Researcher: The site on this killer toxin Kp4 domain-containing protein from Leotiomycetes offers helices with both greasy and polar side chains, beside loops rich in glycine, serine and aspartate. How can a minibinder cover the nonpolar parts while satisfying the polar ones?

Target: MQFPLFAAAVAIFATGAVARNCKEDIYYCGYNLLSVGNYANQIQDAMAAVGRGGQDSSDVVFLCLGGSNGDIKFDEQCSGDCVDAGTDKSDHC

Starting binder: NREEIKRYLDILEQIEKDFGDSEYGIAGFLDAWKYVKHKNPELFKELAKEAAKKMGISEEEAKKGPKSLEEFKKMRKIVKDMLKKKLQ

Backbone model:
């Protein structure tokens, strides 16, 4: 059985580290991750992992897990605007 | 400035390349839309005003971003075209 779209996403996670600007253990607003790097794919993967694939992620808080892969995970959906706390500080709702 | 505008265009084009017209493309566009709003409010207002005019919707609705696939396709094209023109 072939599901190229999902297989490509899995292959991305399996095949390489993305150069990461996100700082381990720092929380980021979805929109603010775009200032760090090309996080659009990782944002969608993190949203999909909690059943929110395709939903607006701009005011979602993500945790940077660090490591050579620079992974993020979904943390919290803000009810309003997610606040950019500045460089090397955790964003928050 | 030109470097900043080039970055916004690059972000939008990468999202389009990766996700196309899918629901993931819409979500990615909304991230980029809020990113521009946060980083350059004056440019954001200009983009939203032109999108509102060309799409026949209010500026307030344009600032919220697309709510359907049809709105997404139109707004993405308008915003990309404006950014390209500013780089000329």
């Amino acid at each position: 059985m072939q599901f190229p779209l999902f297989a490509a996403a899995v292959a991305i996670f399996a095949t390489g580290a993305v150069a990461r600007n996100c700082k381990e253990d720092i929380y980021y607003c979805g929109y603010n991750l775009l200032s760090v790097g090309n996080y659009a794919n990782q944002i969608q993967d993190a949203m999909a992992a909690v059943g929110r694939g395709g939903q607006d992620s701009s005011d979602v808080v993500f945790l940077c897990l660090g490591g050579s892969n620079g992974d993020i995970k979904f943390d919290e959906q803000c009810s309003g605007d997610c606040v950019d706390a500045g460089t090397d500080k955790s964003d928050h709702c | 400035n030109r470097e900043e505008i080039k970055r916004y265009l690059d972000i939008l084009e990468q999202i389009e390349k990766d996700f196309g017209d899918s629901e993931y493309g819409i979500a990615g566009f909304l991230d980029a839309w809020k990113y521009v709003k946060h980083k350059n409010p004056e440019l954001f207002k200009e983009l939203a005003k032109e999108a509102a005019k060309k799409m026949g919707i209010s500026e307030e609705e344009a600032k919220k971003g697309p709510k359907s696939l049809e709105e997404f396709k139109k707004m993405r094209k308008i915003v990309k075209d404006m950014l390209k023109k500013k780089l000329q």

Modeller: All structures and outcomes here are computed, so real binding may differ. Each mutant changes the binder and is compared with the incumbent, the best design so far.

Researcher: Asp18 hydrogen-bonds to target Asn41. Lys34 touches target Tyr31 and Ser58 and forms salt bridges with Asp59 and Asp81. What happens to binding with D18Y+K34M?

Modeller: Predicted binding falls sharply, and no reliable pose emerges. Methionine cannot form those salt bridges, though the tyrosine may share the blame.

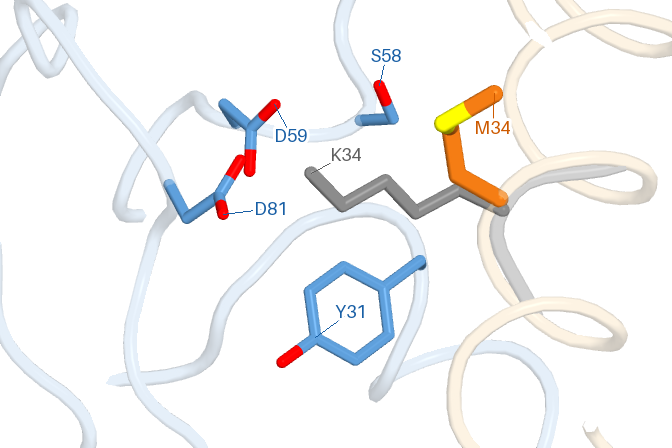
K34M overlaid on the earlier pose near target Tyr31, Ser58, Asp59 and Asp81, with the old side chain gray, the new orange and the target blue. In every panel, a dashed line is a polar contact in that particular model; some don't hold up in repeat predictions, and the text doesn't count them.

Researcher: Ala27 rests on target Gly54, and Tyr35 on target Leu34 and Ser35. Is A27N+Y35W an improvement?

Modeller: No, a large predicted regression, with no dependable placement. Both side chains grow, so either might crowd the interface.

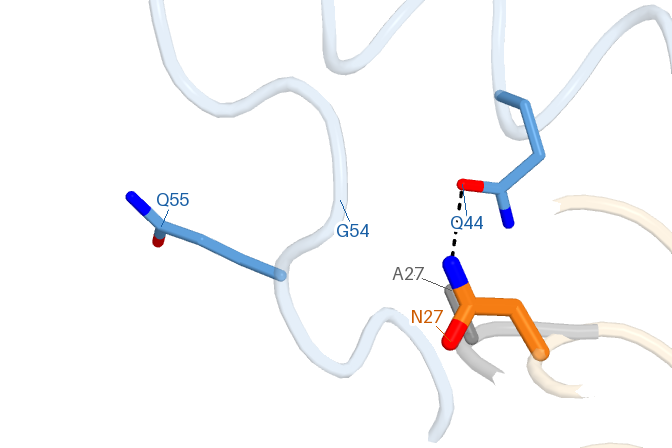
A27N near target Gln44, Gly54 and Gln55.

Researcher: Arg7 hydrogen-bonds to the backbone of target Leu34, which Ala32 only grazes. Would binding stay the same with R7N+A32R?

Modeller: No, it is expected to drop steeply, and the pose becomes uncertain. Asparagine may be too short to reach, or the new arginine may sit badly beside leucine.

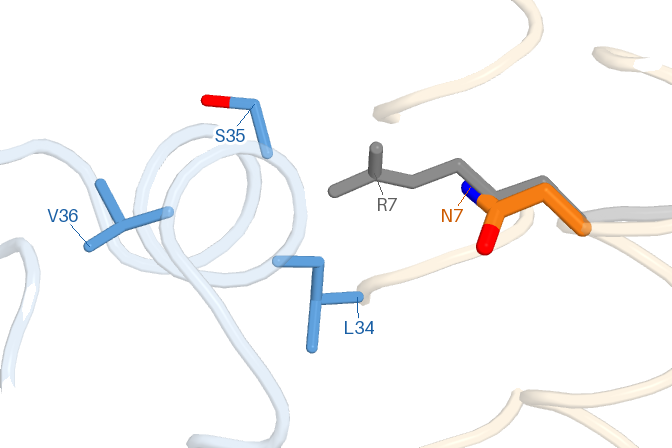
R7N overlaid on the earlier pose near target Leu34, Ser35 and Val36.

Researcher: Gly25 and Val36, in the binder's second helix, make no consistent target contact. Does G25A+V36I hold on as well?

Modeller: Yes, and better, in the prediction, so it becomes the incumbent. Neither new residue gains a steady contact, and binder Ile15 leaves target Ala40, so contacts don't explain it. Alanine may steady the helix, or isoleucine improve internal packing.

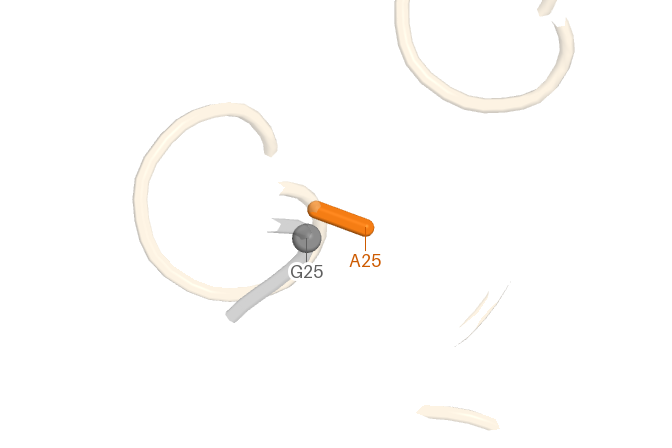
G25A, with no target residue near enough to draw.

Researcher: Glu23 touches target Gly54. Asp31 lies near the like-charged target Asp56 but hydrogen-bonds to Ser57 and the Ser58 backbone. Does E23Q+D31Y compromise binding?

Modeller: Yes, severely in the model, leaving no trustworthy pose. Tyrosine may be too bulky for those close hydrogen bonds, though its effect isn't isolated.

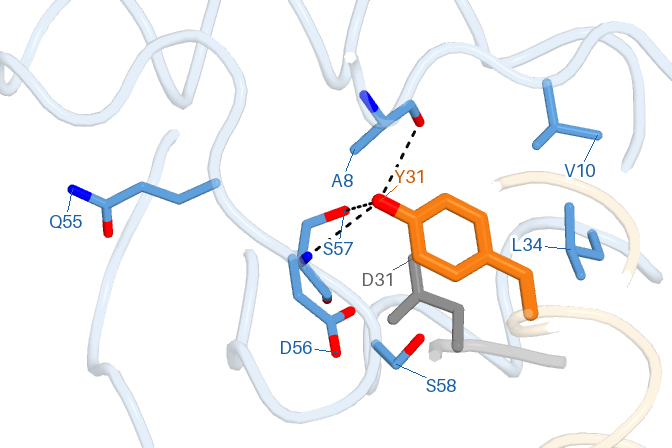
D31Y near target Leu34, Asp56, Ser57 and Ser58.

Researcher: What happens with R7H alone, replacing the arginine that bonds to the target Leu34 backbone?

Modeller: Predicted binding decreases. Histidine only brushes that leucine, probably lacking arginine's reach and hydrogen-bonding geometry.

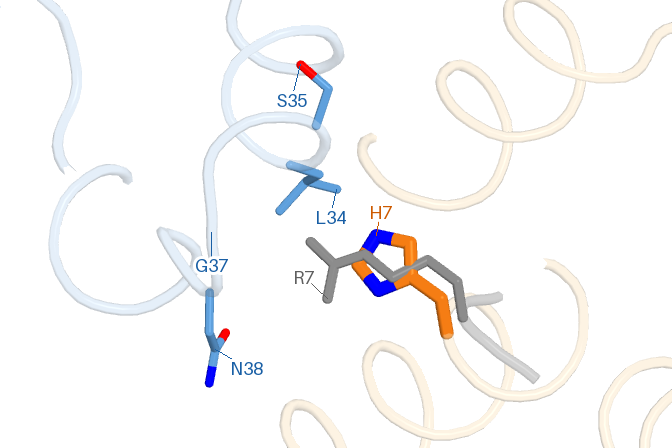
R7H near target Leu34, Ser35, Gly37 and Asn38.

Researcher: Asp18 bonds to target Asn41, and Glu23 lies on target Gly54. Does D18E+E23K improve matters?

Modeller: No, the model shows a regression. Glu18 touches target Asn41 without the hydrogen bond, while Lys23 still meets target Gly54. The lost bond could be responsible, as could the charge reversal.

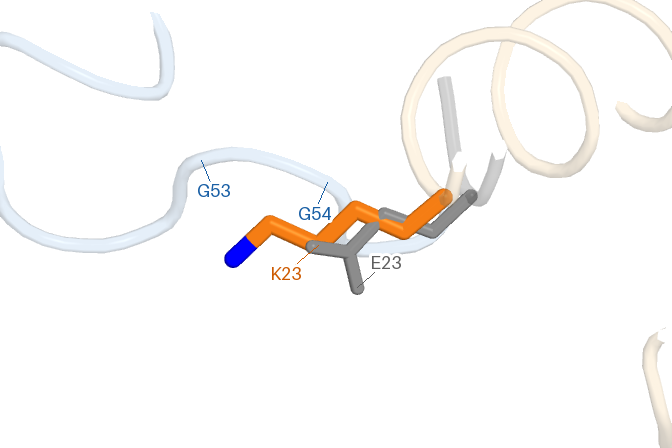
E23K near target Gly53 and Gly54.

Researcher: If R7K+E23F replaced the residues meeting the target Leu34 backbone and Gly54, would binding be unchanged?

Modeller: No, computed binding falls a long way. Lys7 only skims target Ser35, and Phe23 hardly reaches target Gly54. Binder Lys39 gains a salt bridge to target Asp84, but Tyr35 leaves target Leu34. Keeping a positive charge at position 7 seems insufficient in this pair.

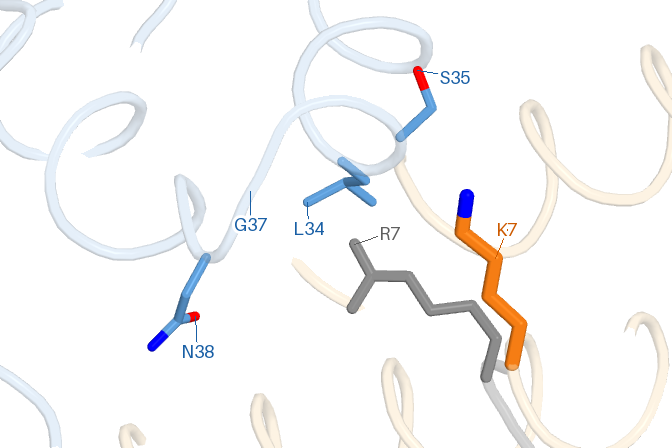
R7K near target Leu34, Ser35, Gly37 and Asn38.

Researcher: Tyr24 covers target Gln44, Gly53 and Gly54, and Leu30 leans on target Asp56. Does Y24S+L30F hold on as well?

Modeller: No, its predicted grip is far weaker. Phe30 still meets target Asp56, but Ser24 keeps only Gln44, and binder Glu23 loses target Gly54. Glycines expose flat backbone, which a ring probably covers better than serine.

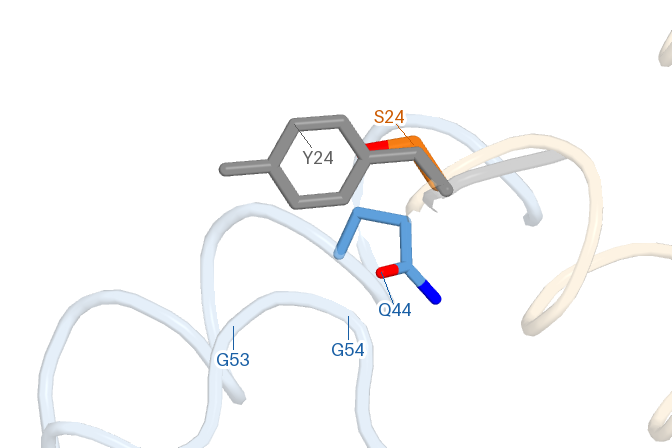
Y24S near target Gln44, Gly53 and Gly54.

Researcher: Does R7D+L30E compromise binding, given that Arg7 bonds to the target Leu34 backbone and Leu30 touches target Asp56?

Modeller: Yes, heavily, by prediction, and the binder finds no convincing position. Aspartate cannot donate arginine's hydrogen bond, and glutamate may repel target Asp56.

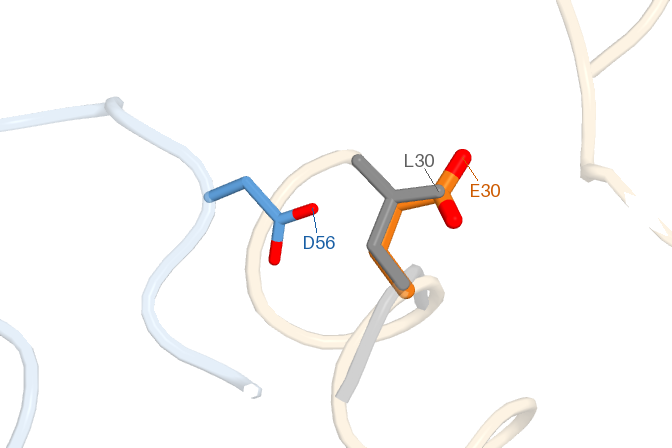
L30E near target Asp56.

Researcher: Back to Asp31, near target Asp56 and bonded to Ser57 and Ser58. What does D31T do?

Modeller: Binding is expected to decrease. Thr31 keeps the bond to target Ser57 and touches Tyr31 and Leu34, but loses the Ser58 backbone bond. Although the binder's Leu30 backbone now bonds to that serine, the carboxylate's hydrogen bonding apparently outweighs its charge repulsion.

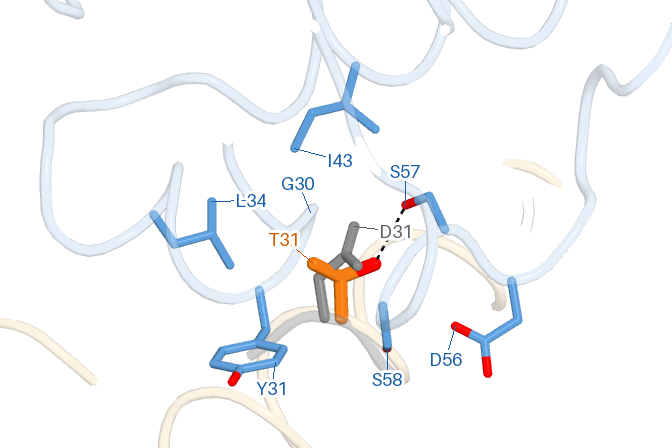
D31T near target Tyr31, Leu34, Asp56, Ser57 and Ser58.

Researcher: Ala32 grazes target Leu34, and Lys34 bridges target Asp59 and Asp81. Is A32L+K34R an improvement?

Modeller: No, it is a predicted step back. Leu32 now sits against target Leu34, but Arg34 keeps only the bridge to Asp59. Losing the other may cost more than the packing gains, though the mutations aren't separated.

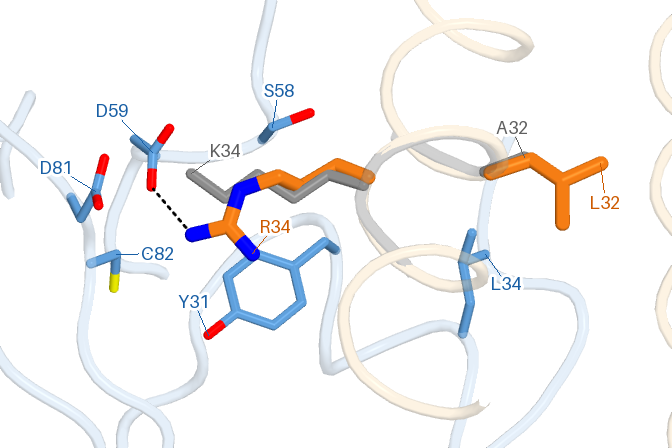
A32L+K34R near target Tyr31, Leu34, Ser58, Asp59 and Asp81.

Researcher: Ala27 lies against target Gly54. With A27Q as the only difference, would binding remain the same?

Modeller: No, modelled binding drops drastically, with no credible pose. As with the earlier asparagine, there may be too little room beside the target's loop.

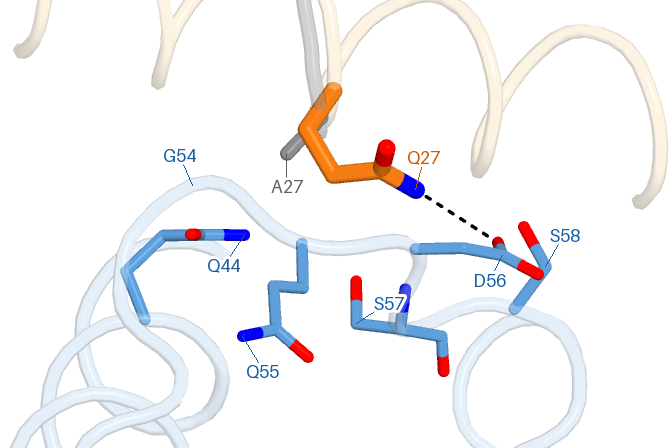
A27Q near target Gln44, Gly54, Gln55 and Asp56.

Researcher: Tyr35 rests on target Leu34 and Ser35. Does Y35L hold on as well as before?

Modeller: Yes, it is predicted to hold better, and joins G25A+V36I in the incumbent. Leu35 keeps both contacts and adds target Tyr31. Binder Asp31 also reaches target Leu34, although Arg7 loses its bond there. Leucine probably fits this largely nonpolar patch more snugly.

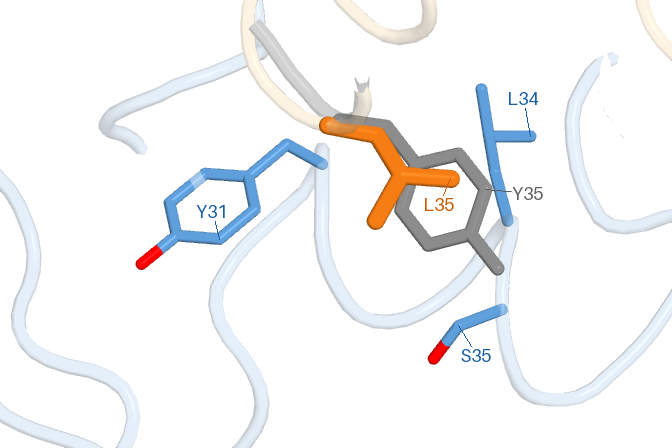
Y35L near target Tyr31, Leu34 and Ser35.

Researcher: Leu35 now meets target Tyr31, Leu34 and Ser35. Does L35R compromise binding?

Modeller: Yes, the predicted loss is large, and no clear pose remains. A long, charged side chain probably suits that patch poorly.

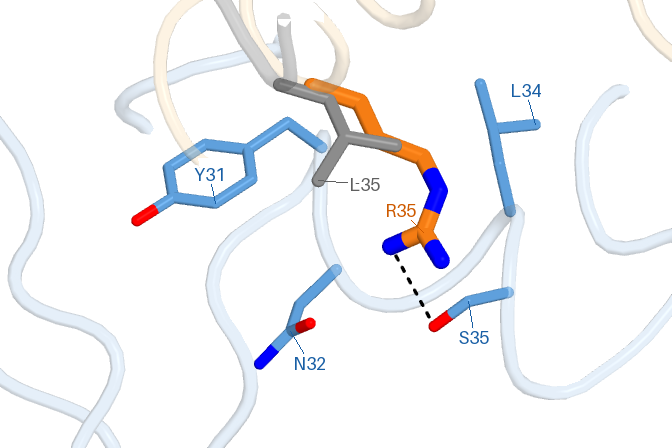
L35R near target Tyr31, Asn32, Leu34 and Ser35.

Researcher: Phe19 lies across target Ala40, Asn41 and Gln44. What happens with F19Y?

Modeller: Predicted binding stays about level, so the incumbent keeps phenylalanine. Tyr19 gains a hydrogen bond to target Asn41 but loses Ala40, perhaps an even trade. Binder Arg7 also regains its backbone bond.

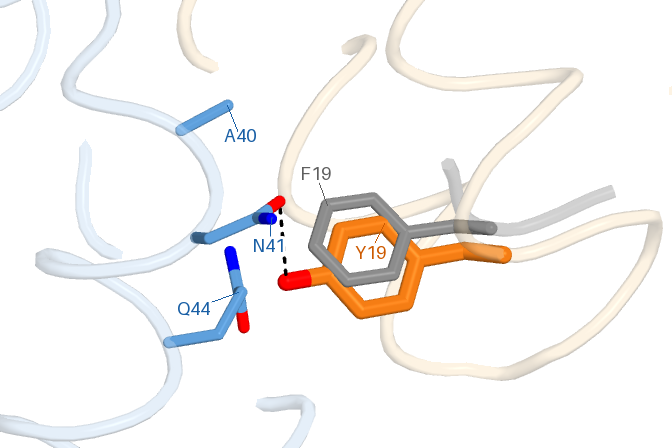
F19Y near target Ala40, Asn41 and Gln44.

Researcher: Tyr24 spans target Gln44, Gly53 and Gly54, while Leu35 meets target Tyr31, Leu34 and Ser35. Is Y24M+L35I an improvement?

Modeller: No, a major computed regression, without a reliable pose. Methionine lacks the flat ring, and isoleucine branches nearer the backbone than leucine. Either could spoil the fit.

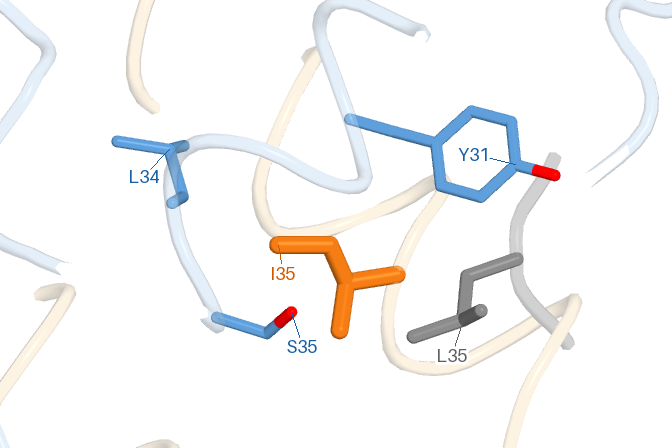
L35I near target Tyr31, Leu34 and Ser35.

Researcher: With only L35A, changing the residue against target Tyr31, Leu34 and Ser35, would binding remain the same?

Modeller: No, it is expected to fall steeply. Alanine scarcely reaches those residues, probably leaving a gap. Binder Lys39 finds target Asn32 and Ser35, but Leu30 loses target Asp56 and His38 loses target Asp84.

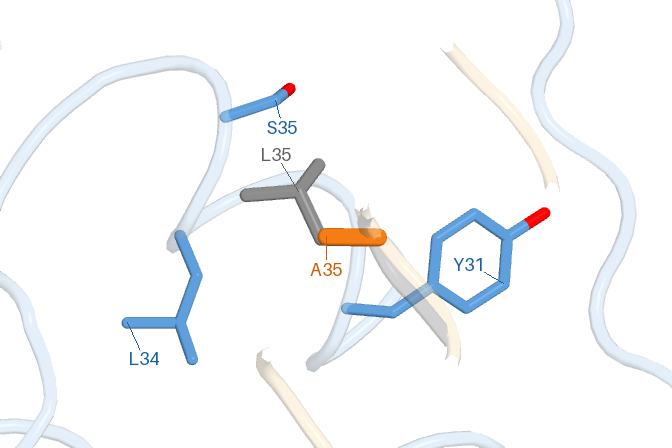
L35A near target Tyr31, Leu34 and Ser35, with the earlier binder overlaid on the new pose.

Researcher: Which design is best overall?

Modeller: G25A+V36I+Y35L, which has a confidently modelled interface and is predicted to bind far better than the start.

Final binder: NREEIKRYLDILEQIEKDFGDSEYAIAGFLDAWKLIKHKNPELFKELAKEAAKKMGISEEEAKKGPKSLEEFKKMRKIVKDMLKKKLQ

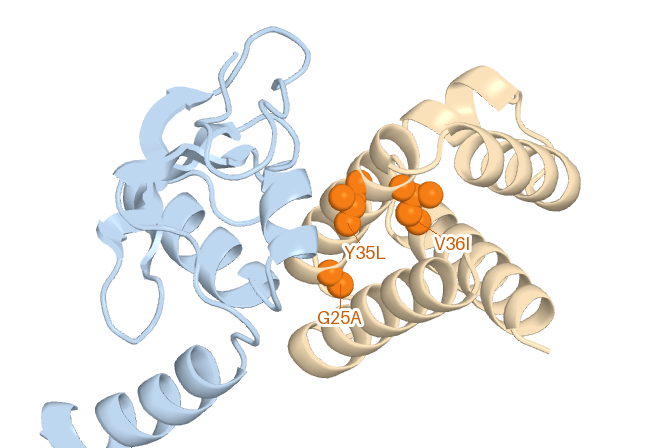
The final complex, with the target pale blue, the binder pale orange and the changed side chains as orange spheres.

Researcher: What does this target want from a binder?

Modeller: The predictions favor leucine at binder position 35, against target Tyr31, Leu34 and Ser35, a small residue at 27, and either phenylalanine or tyrosine at 19. They favor Asp31 bonding to target Ser57 and Ser58, and Arg7 reaching the target backbone. Paired mutations suggest, less firmly, keeping Tyr24 over the target's glycines, Leu30 on target Asp56, Asp18 bonded to target Asn41, and Lys34 between target Asp59 and Asp81. Binder His38 and Lys39 engage target Asp84, but are untested. Away from the interface, Ala25 and Ile36 are favored together.

The predictions argue against bulk at 27, charge or a very small side chain at 35, and even conservative swaps that give up the hydrogen bonds or salt bridges of positions 18, 31 and 34.